# Tuning a minibinder against an archaeal MarR family regulator

The target is a MarR family transcriptional regulator from Archaea.

Target sequence: MIYKIFLIDADNGISLLEVTFKAFKESKSTVQDEILAAFFNAVNIMIDKVQEAMAKGRRMNEMTRVLESEESTIIIYYHPLSRVLFSSISDADDDTEKIKVSINKIGNRFWKKHKGDLKVYRTTTEKNRFDAFKAEIENLSLGGRIAEIFPKILIIKSVLEKILSMGMINELEFKVALKCNGQNSPLKISRICDISKTEINDVLKKLEQLDIIRF

Starting binder: NRLLVHANVMRSLFESLLKDSLSKSLYKFFMKELNELLKEAKDDPEIRKKIKKLMKEVEKEYKKFQKKKKKS

Modelled complex:
Amino acid sequence: MIYKIFLIDADNGISLLEVTFKAFKESKSTVQDEILAAFFNAVNIMIDKVQEAMAKGRRMNEMTRVLESEESTIIIYYHPLSRVLFSSISDADDDTEKIKVSINKIGNRFWKKHKGDLKVYRTTTEKNRFDAFKAEIENLSLGGRIAEIFPKILIIKSVLEKILSMGMINELEFKVALKCNGQNSPLKISRICDISKTEINDVLKKLEQLDIIRF
Amino acid sequence: NRLLVHANVMRSLFESLLKDSLSKSLYKFFMKELNELLKEAKDDPEIRKKIKKLMKEVEKEYKKFQKKKKKS
């Protein structure tokens, strides 16, 4: 799930808009702290590059940064026409490419609908001209759910038991497949089965290759 | 003014994260980065004042977080 989407003016570093779909209050703060520190650093680096290019009379090209951790993924997208950073914080098991597509659409829609408001904001510093855009962000991200993945088992348990007895999968892979009910994310399954993000991704790939599950 | 832009980024992201609680690790990170900006702004009293104001706000919010955590 996408937790938050931020719009940051690259000209001055001030937040234009924030949408929160889910709070972090149940997350592991230490893991989140490391990726949030990386986020601050990446935003500053990207803004420095934008401002260096502008000082040389150049326009910086479109750019995307992806920051990954065990629990979370952060995407930072620079939209050159608007000079705005569009960023998301999401679960690490969301489909990163679907989030990128959503953020690109959000950036293009923001420019199309609000380029005049952005000009007024930058010349007068009047706030709150962008609150109506929150609904567009929610629609283009499906309320933060656009990139969720829920693996689903394709076979009945008795067939899965035969596959286990044949040695095609091990006990862990069998337990993981039983949790693929179309309602559990890969990270939720990894917590239930007490395995790492890398391990759950490898198991789910194998189960999909064997046609035991679909995404 | 690059230093002011960096301080604005720190403020913008700090304010959004207050809704989700401020950790000890993030507090240390923010204060470290703000101190580095303060060093770079040694010759600009107006920018130094803005950075110091933000540092006080960060410290105030961290103290609130510590009190809330001890009660839970």
């Amino acid at each position: 799930m996408i937790y938050k989407i931020f719009l940051i003016d690259a000209d001055n570093g001030i937040s234009l808009l924030e949408v929160t779909f889910k709070a972090f209050k149940e997350s592991k703060s230490t893991v989140q702290d490391e990726i949030l520190a990386a986020f601050f650093n990446a935003v500053n680096i990207m803004i420095d590059k934008v401002q260096e290019a502008m000082a040389k009379g150049r326009r910086m090209n479109e750019m995307t940064r992806v920051l990954e951790s065990e629990e979370s993924t952060i995407i930072i997208y620079y939209h050159p026409l608007s000079r705005v950073l569009f960023s998301s914080i999401s679960d690490a098991d969301d489909d990163t490419e679907k989030i990128k597509v959503s953020i690109n659409k959000i950036g293009n829609r923001f420019w199309k609908k609000h380029k005049g408001d952005l000009k007024v904001y930058r010349t007068t510093t009047e706030k709150n001209r962008f609150d109506a855009f929150k609904a567009e962000i929610e629609n283009l991200s499906l309320g933060g759910r656009i990139a969720e993945i829920f693996p689903k088992i394709l076979i009945i348990k008795s067939v899965l038991e035969k596959i286990l007895s044949m040695g095609m999968i091990n006990e862990l892979e069998f337990k993981v497949a039983l949790k693929c009910n179309g309602q559990n994310s890969p990270l939720k399954i990894s917590r239930i089965c007490d395995i790492s993000k890398t391990e759950i991704n490898d198991v789910l790939k194998k189960l999909e290759q064997l046609d035991i599950i679909r995404f | 003014n690059r230093l002011l832009v960096h301080a604005n980024v720190m403020r913008s992201l700090f304010e959004s994260l207050l809704k989700d609680s401020l950790s000890k690790s993030l507090y240390k990170f923010f204060m470290k980065e703000l101190n580095e900006l303060l060093k770079e702004a040694k010759d600009d009293p107006e920018i130094r004042k803005k950075i110091k104001k933000l540092m006080k706000e960060v410290e105030k919010e961290y103290k609130k977080f510590q009190k809330k955590k001890k009660k839970s």

All structures and outcomes described here come from computation, and none from experiment.

## Step 1: Ser12Pro

Ser12Pro, in the binder's first helix, is a large predicted loss against the starting design, our reference. The serine hydrogen-bonds to the backbone of target Gly13 and Ser15. Proline touches target Phe6 and Ser15 but cannot donate those bonds, and it probably strains the helix too. The reference is unchanged.

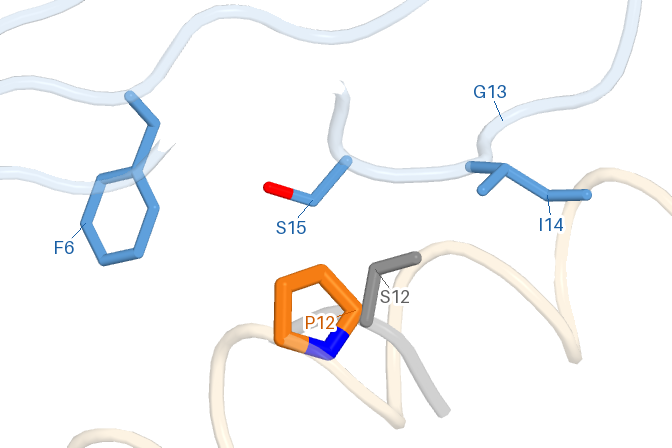
Ser12Pro near target Phe6, Gly13, Ile14 and Ser15, with the old side chain in gray, the new in orange and target residues in blue. In every panel, a dashed line is a polar contact in that particular model; the description keeps to bonds found in a majority of the models.

## Step 2: Ser23Ala

Replacing Ser23 in the binder's loop with alanine is expected to hurt badly. Removing the hydroxyl removes a hydrogen bond to target Asp33, and binder Leu26 loses touch with that aspartate as well. The bond likely positions the loop and the start of the second helix, so Ser23 stays.

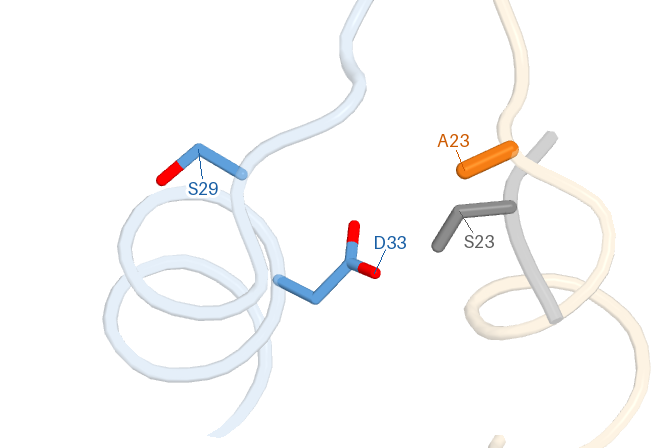
Ser23Ala with target Ser29 and Asp33.

## Step 3: Leu13Gln

Leu13Gln is predicted to destabilize the complex severely and is dropped. Leucine reaches from the first helix to target Phe39 and Phe40. With glutamine, the binder cannot be placed reliably, so its contacts are uncertain. A polar amide is probably a poor match for this aromatic surface.

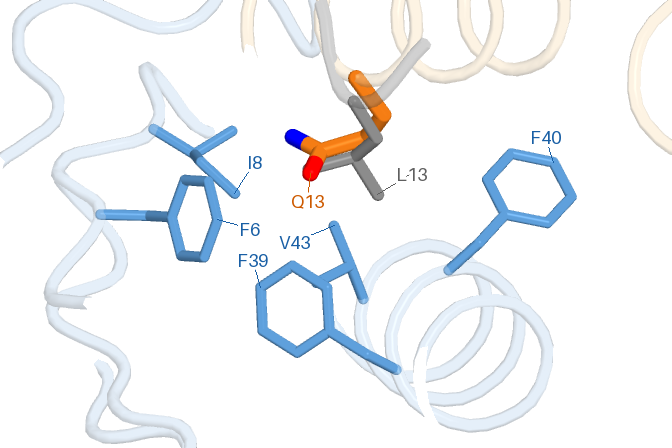
Leu13Gln among target Phe6, Ile8, Phe39, Phe40 and Val43.

## Step 4: Asp20Leu

The loop mutation Asp20Leu gives a predicted loss. Aspartate forms a salt bridge with target Lys4, lies against target Ala23 and Phe24, and hydrogen-bonds to the latter's backbone. Leucine trades all this for contact with target Ile89, which apparently cannot replace the polar pairing. The reference keeps Asp20.

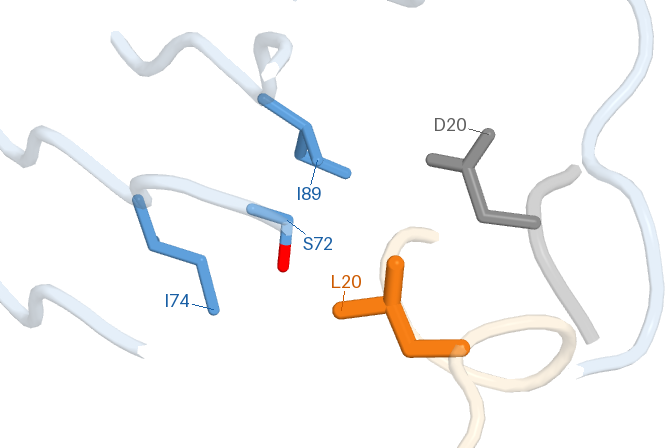
Asp20Leu near target Ser72, Ile74 and Ile89, with the old binder overlaid on the new pose.

## Step 5: Phe29Glu

In the second helix, Phe29Glu is expected to hurt. The ring covers target Ala37 and Phe40, whereas glutamate only grazes Ala37. A charged group likely leaves this nonpolar patch poorly covered, and the mutation is set aside.

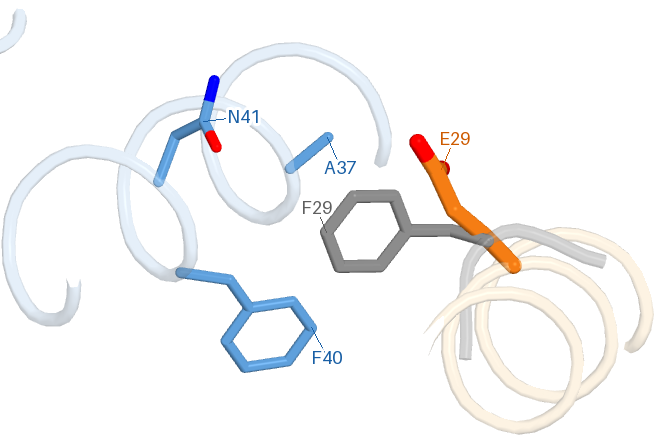
Phe29Glu beside target Ala37, Phe40 and Asn41.

## Step 6: Phe30Asp

Phe30Asp brings a large predicted loss and is discarded. Neither side chain makes lasting contact with the target, but neighboring binder Phe29 comes away from target Phe40. The effect may be indirect: Phe30 could support the packing between the binder's helices, which a charged aspartate would disturb.

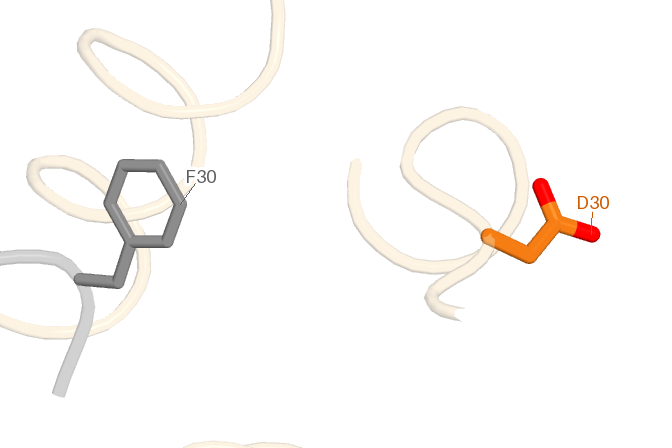
Phe30Asp, with the old binder overlaid on the new pose and no target residue close enough to draw.

## Step 7: His6Arg

His6Arg leaves predicted binding about the same. In the first helix, histidine rests on target Asn44 and hydrogen-bonds to target Asp48, while arginine merely brushes Asn44. Losing that bond has little apparent cost, suggesting some tolerance here. With nothing gained, the reference retains His6.

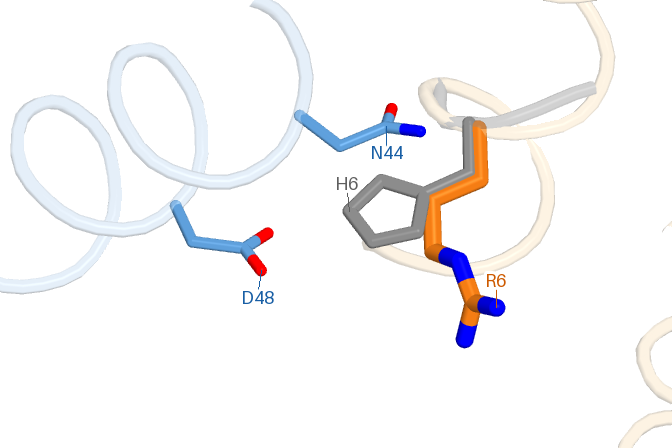
His6Arg with target Asn44 and Asp48.

## Step 8: His6Lys, Ser12His and Leu26His

Together, His6Lys, Ser12His and Leu26His are predicted to destabilize the complex. Lys6 stays against target Asn44 and forms a salt bridge with target Asp48. His12 touches target Ser15 but lacks the serine's hydrogen bonds to the target backbone. In the second helix, His26 hydrogen-bonds to target Asp33 but gives up leucine's contact with target Leu36.

The new polar pairs may not repay what is lost, though no mutation can be blamed individually. None is kept.

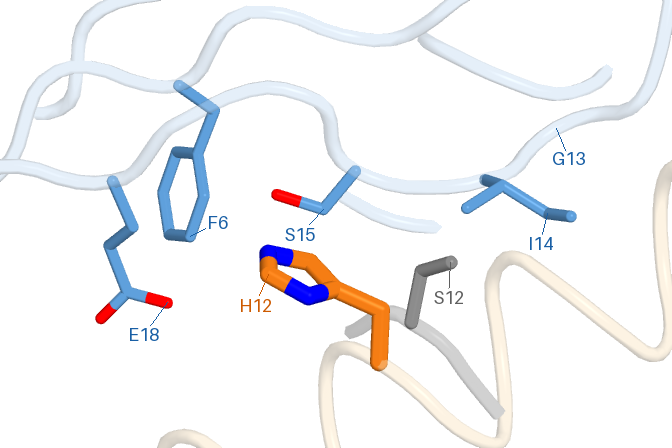
Ser12His near target Phe6, Gly13, Ile14, Ser15 and Glu18.

## Step 9: Phe29Ser

A predicted loss follows from Phe29Ser. Serine no longer reaches target Ala37 or Phe40 and only skims target Asp33, which binder Leu26 stops touching. Since an uncharged replacement also fares poorly, the trouble in step 5 probably includes lost nonpolar coverage. Phe29 remains.

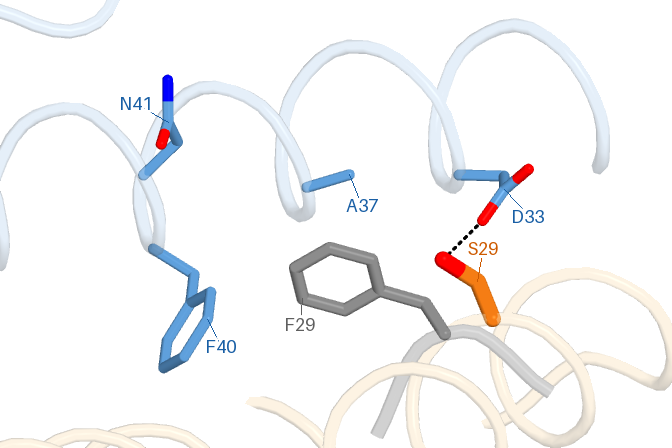
Phe29Ser with target Asp33, Ala37, Phe40 and Asn41.

## Step 10: Ser23Phe

Ser23Phe is expected to hurt greatly and is not adopted. The ring cannot make serine's hydrogen bond to target Asp33, hardly contacts that residue, and the binder shifts on the target. Taken with the alanine result, this suggests that the loop needs the hydroxyl, whatever the size of the replacement.

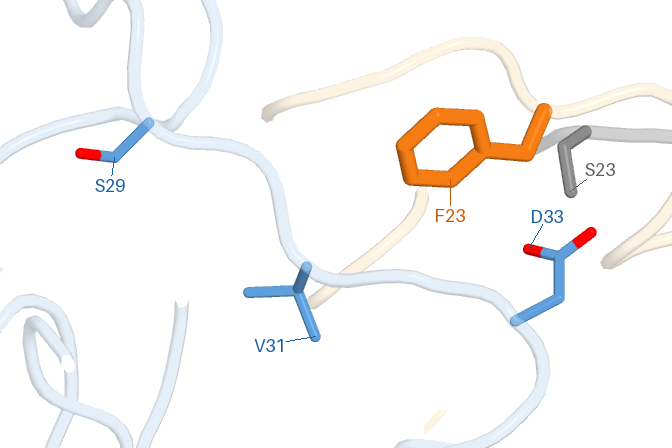
Ser23Phe near target Ser29, Val31 and Asp33.

## Step 11: Val9Phe

Val9Phe, in the first helix, is a predicted gain. Valine contacts target Gly13 and Val43. Phenylalanine keeps these, along with the backbone hydrogen bond to Gly13, and extends to target Ile8, Phe39 and Phe40. Filling this hydrophobic pocket seems to outweigh the loss of binder Ser12's bond to target Gly13. This design becomes the reference.

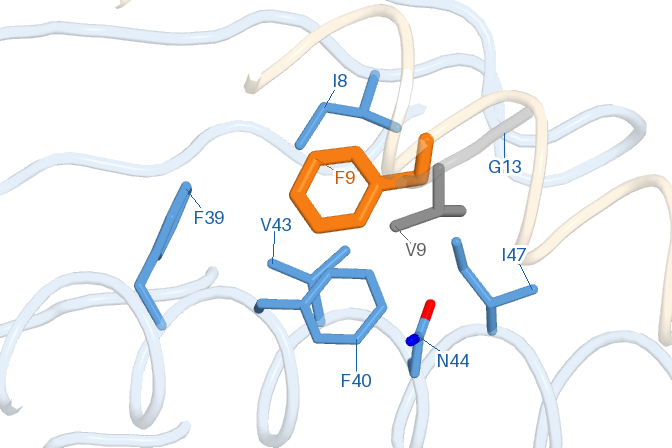
Val9Phe among target Ile8, Gly13, Phe39, Phe40, Val43, Asn44 and Ile47.

## Step 12: Met10Ala

Met10Ala is expected to help, and it joins Phe9 in the reference. Both side chains touch target Phe40, and binder Ser21 gains a hydrogen bond to the backbone of target Phe24. The local contacts do not explain the gain. Alanine may ease crowding beside Phe9 or steady the helix.

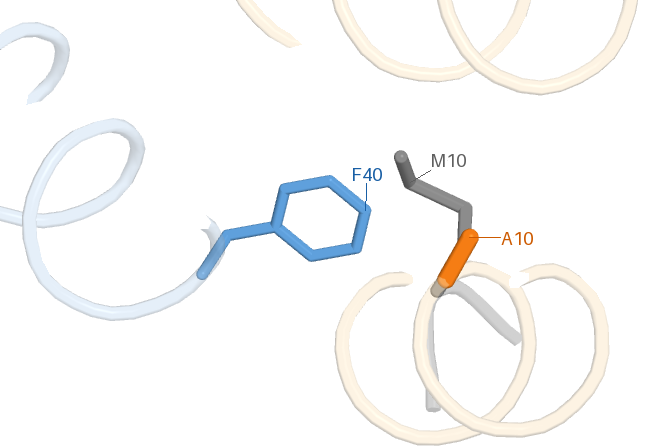
Met10Ala against target Phe40.

## Step 13: Phe29Met

Phe29Met is predicted to destabilize the complex. Methionine holds on to target Ala37 but misses target Phe40, while binder Phe9 loses contact with target Phe39. In this setting, the flexible chain seems to cover the patch less well than the ring, so the reference stands.

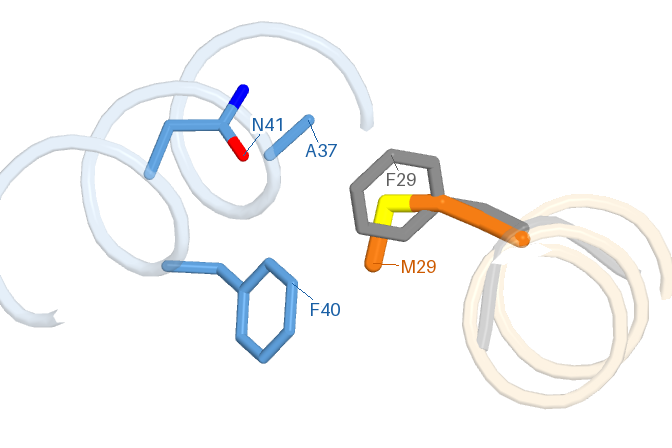
Phe29Met beside target Ala37, Phe40 and Asn41.

## Step 14: Asn8Ser

Shortening Asn8 to serine causes a large predicted loss. From the first helix, asparagine hydrogen-bonds to the backbone of target Asn12 and lies against target Ile14. Serine makes only glancing contact with this loop, and the backbone bond between binder Phe9 and target Gly13 disappears too. Asparagine's reach probably holds the helix against the loop, and it is retained.

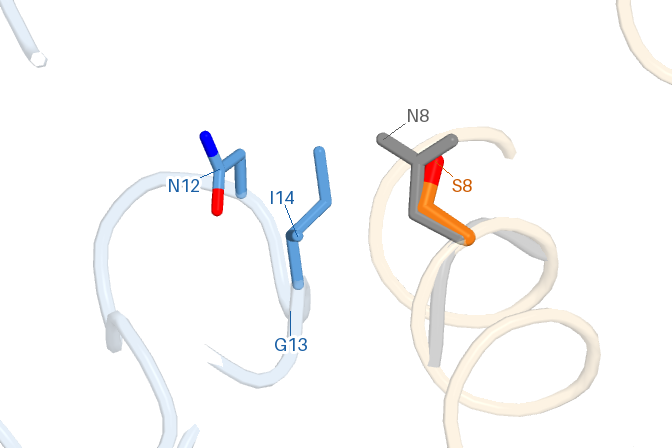
Asn8Ser along target Asn12, Gly13 and Ile14.

## Step 15: Phe9Leu

Phe9Leu is expected to hurt. Leucine preserves the backbone bond to target Gly13 and much of the pocket contact, adding target Asn44 but missing target Phe39. With valine also trailing phenylalanine, the pocket appears to prefer a large, flat ring. Phe9 stays.

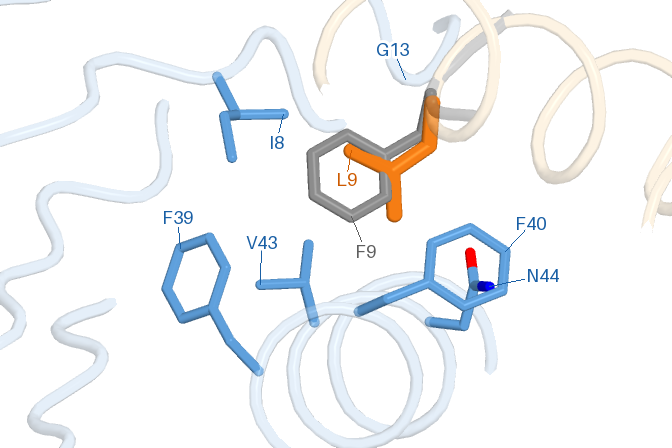
Phe9Leu among target Ile8, Gly13, Phe39, Phe40, Val43 and Asn44.

## Step 16: Ser25Tyr, Phe29Met and Glu33Asn

Combining Ser25Tyr, Phe29Met and Glu33Asn in the second helix is predicted to stabilize the complex. Tyr25 settles against target Asp33, which serine hardly reaches. Met29 now covers both target Ala37 and Phe40, and binder Asn33 touches Phe40 as the glutamate does, without its charge. Farther away, binder His6 gains a hydrogen bond to target Asn44, while Phe9 loses contact with target Phe39.

Phe29Met alone is a predicted loss, so its companions may compensate for it or change its fit, but their contributions cannot be separated. All three enter the reference.

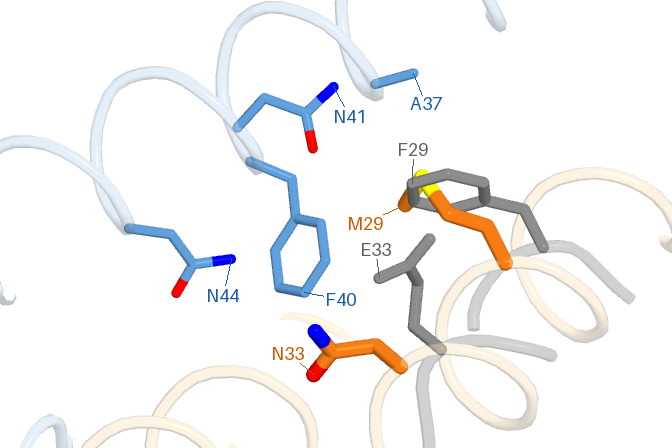
Phe29Met and Glu33Asn near target Ala37, Phe40, Asn41 and Asn44.

## Step 17: Asn33His

Asn33His makes no appreciable predicted difference. Histidine lies against target Phe40 just as asparagine does, suggesting that either can serve at this spot. The reference keeps Asn33.

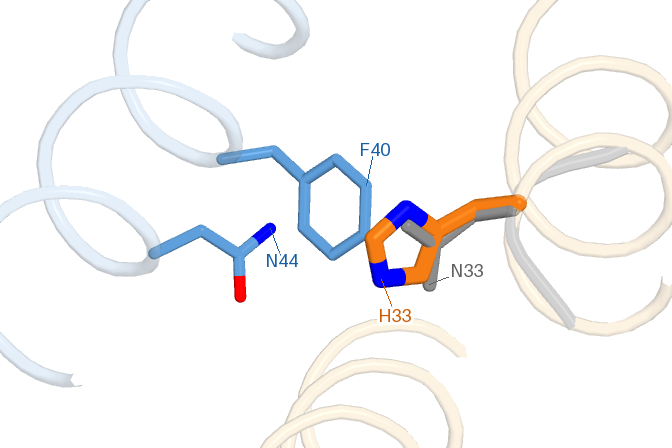
Asn33His with target Phe40 and Asn44.

## Step 18: Leu17Pro

Leu17Pro, late in the first helix, is expected to hurt severely and is left out. Leucine contacts target Leu36, whereas proline only grazes target Glu18. Binder Leu18 takes up contact with target Leu36 and Lys4, and binder Asp20 loses its salt bridge to Lys4. Proline probably distorts the helix and displaces the following loop.

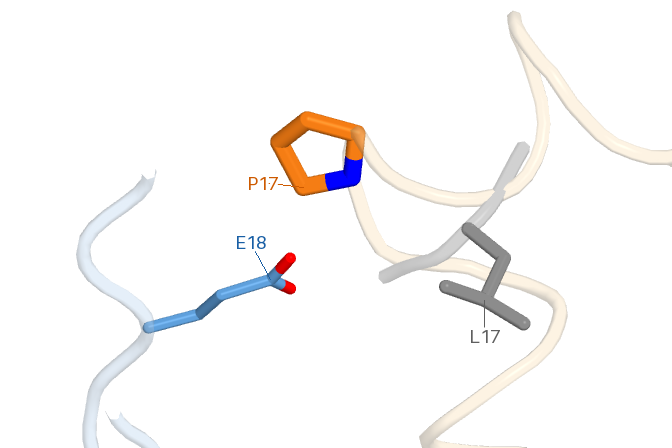
Leu17Pro near target Glu18, with the old binder overlaid on the new pose.

## The resulting design

The best design is the reference from step 16, carrying Val9Phe, Met10Ala, Ser25Tyr, Phe29Met and Glu33Asn. It shows a large predicted gain over the start, and its interface is modelled with confidence.

Final binder: NRLLVHANFARSLFESLLKDSLSKYLYKMFMKNLNELLKEAKDDPEIRKKIKKLMKEVEKEYKKFQKKKKKS

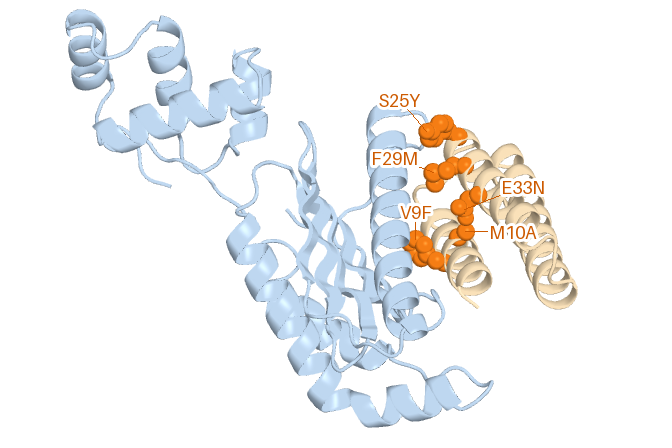
The final complex, with the target in pale blue, the binder in pale orange and side chains that differ from the start as orange spheres.

## What this target wants from a binder

The predictions favor a hydrophobic center around target Phe40. Binder position 9 does best with phenylalanine, reaching toward target Ile8 and Val43, and alanine beats methionine beside it at position 10. Binder Leu13 covers target Phe39 and Phe40, while Leu17 and Leu26 meet target Leu36. Position 29 favors a sizable nonpolar side chain over target Ala37 and Phe40: phenylalanine, or methionine when accompanied by Tyr25 and Asn33. Binder Phe30 is worth keeping, possibly as structural support.

Around that center, the predictions favor specific polar partners. Binder Asn8 and Ser12 bond to the backbone of the target loop from Asn12 to Ser15, binder Asp20 pairs with target Lys4, and binder Ser23 bonds to target Asp33. Binder Arg2 forms a salt bridge with target Asp48, though its importance is untested. Positions 6 and 33 show some freedom, accepting arginine and histidine respectively.

The predictions argue against proline at binder positions 12 and 17, polar or charged replacements at 13, 29 and 30, a shorter side chain at 8, and nonpolar replacements at 20 and 23.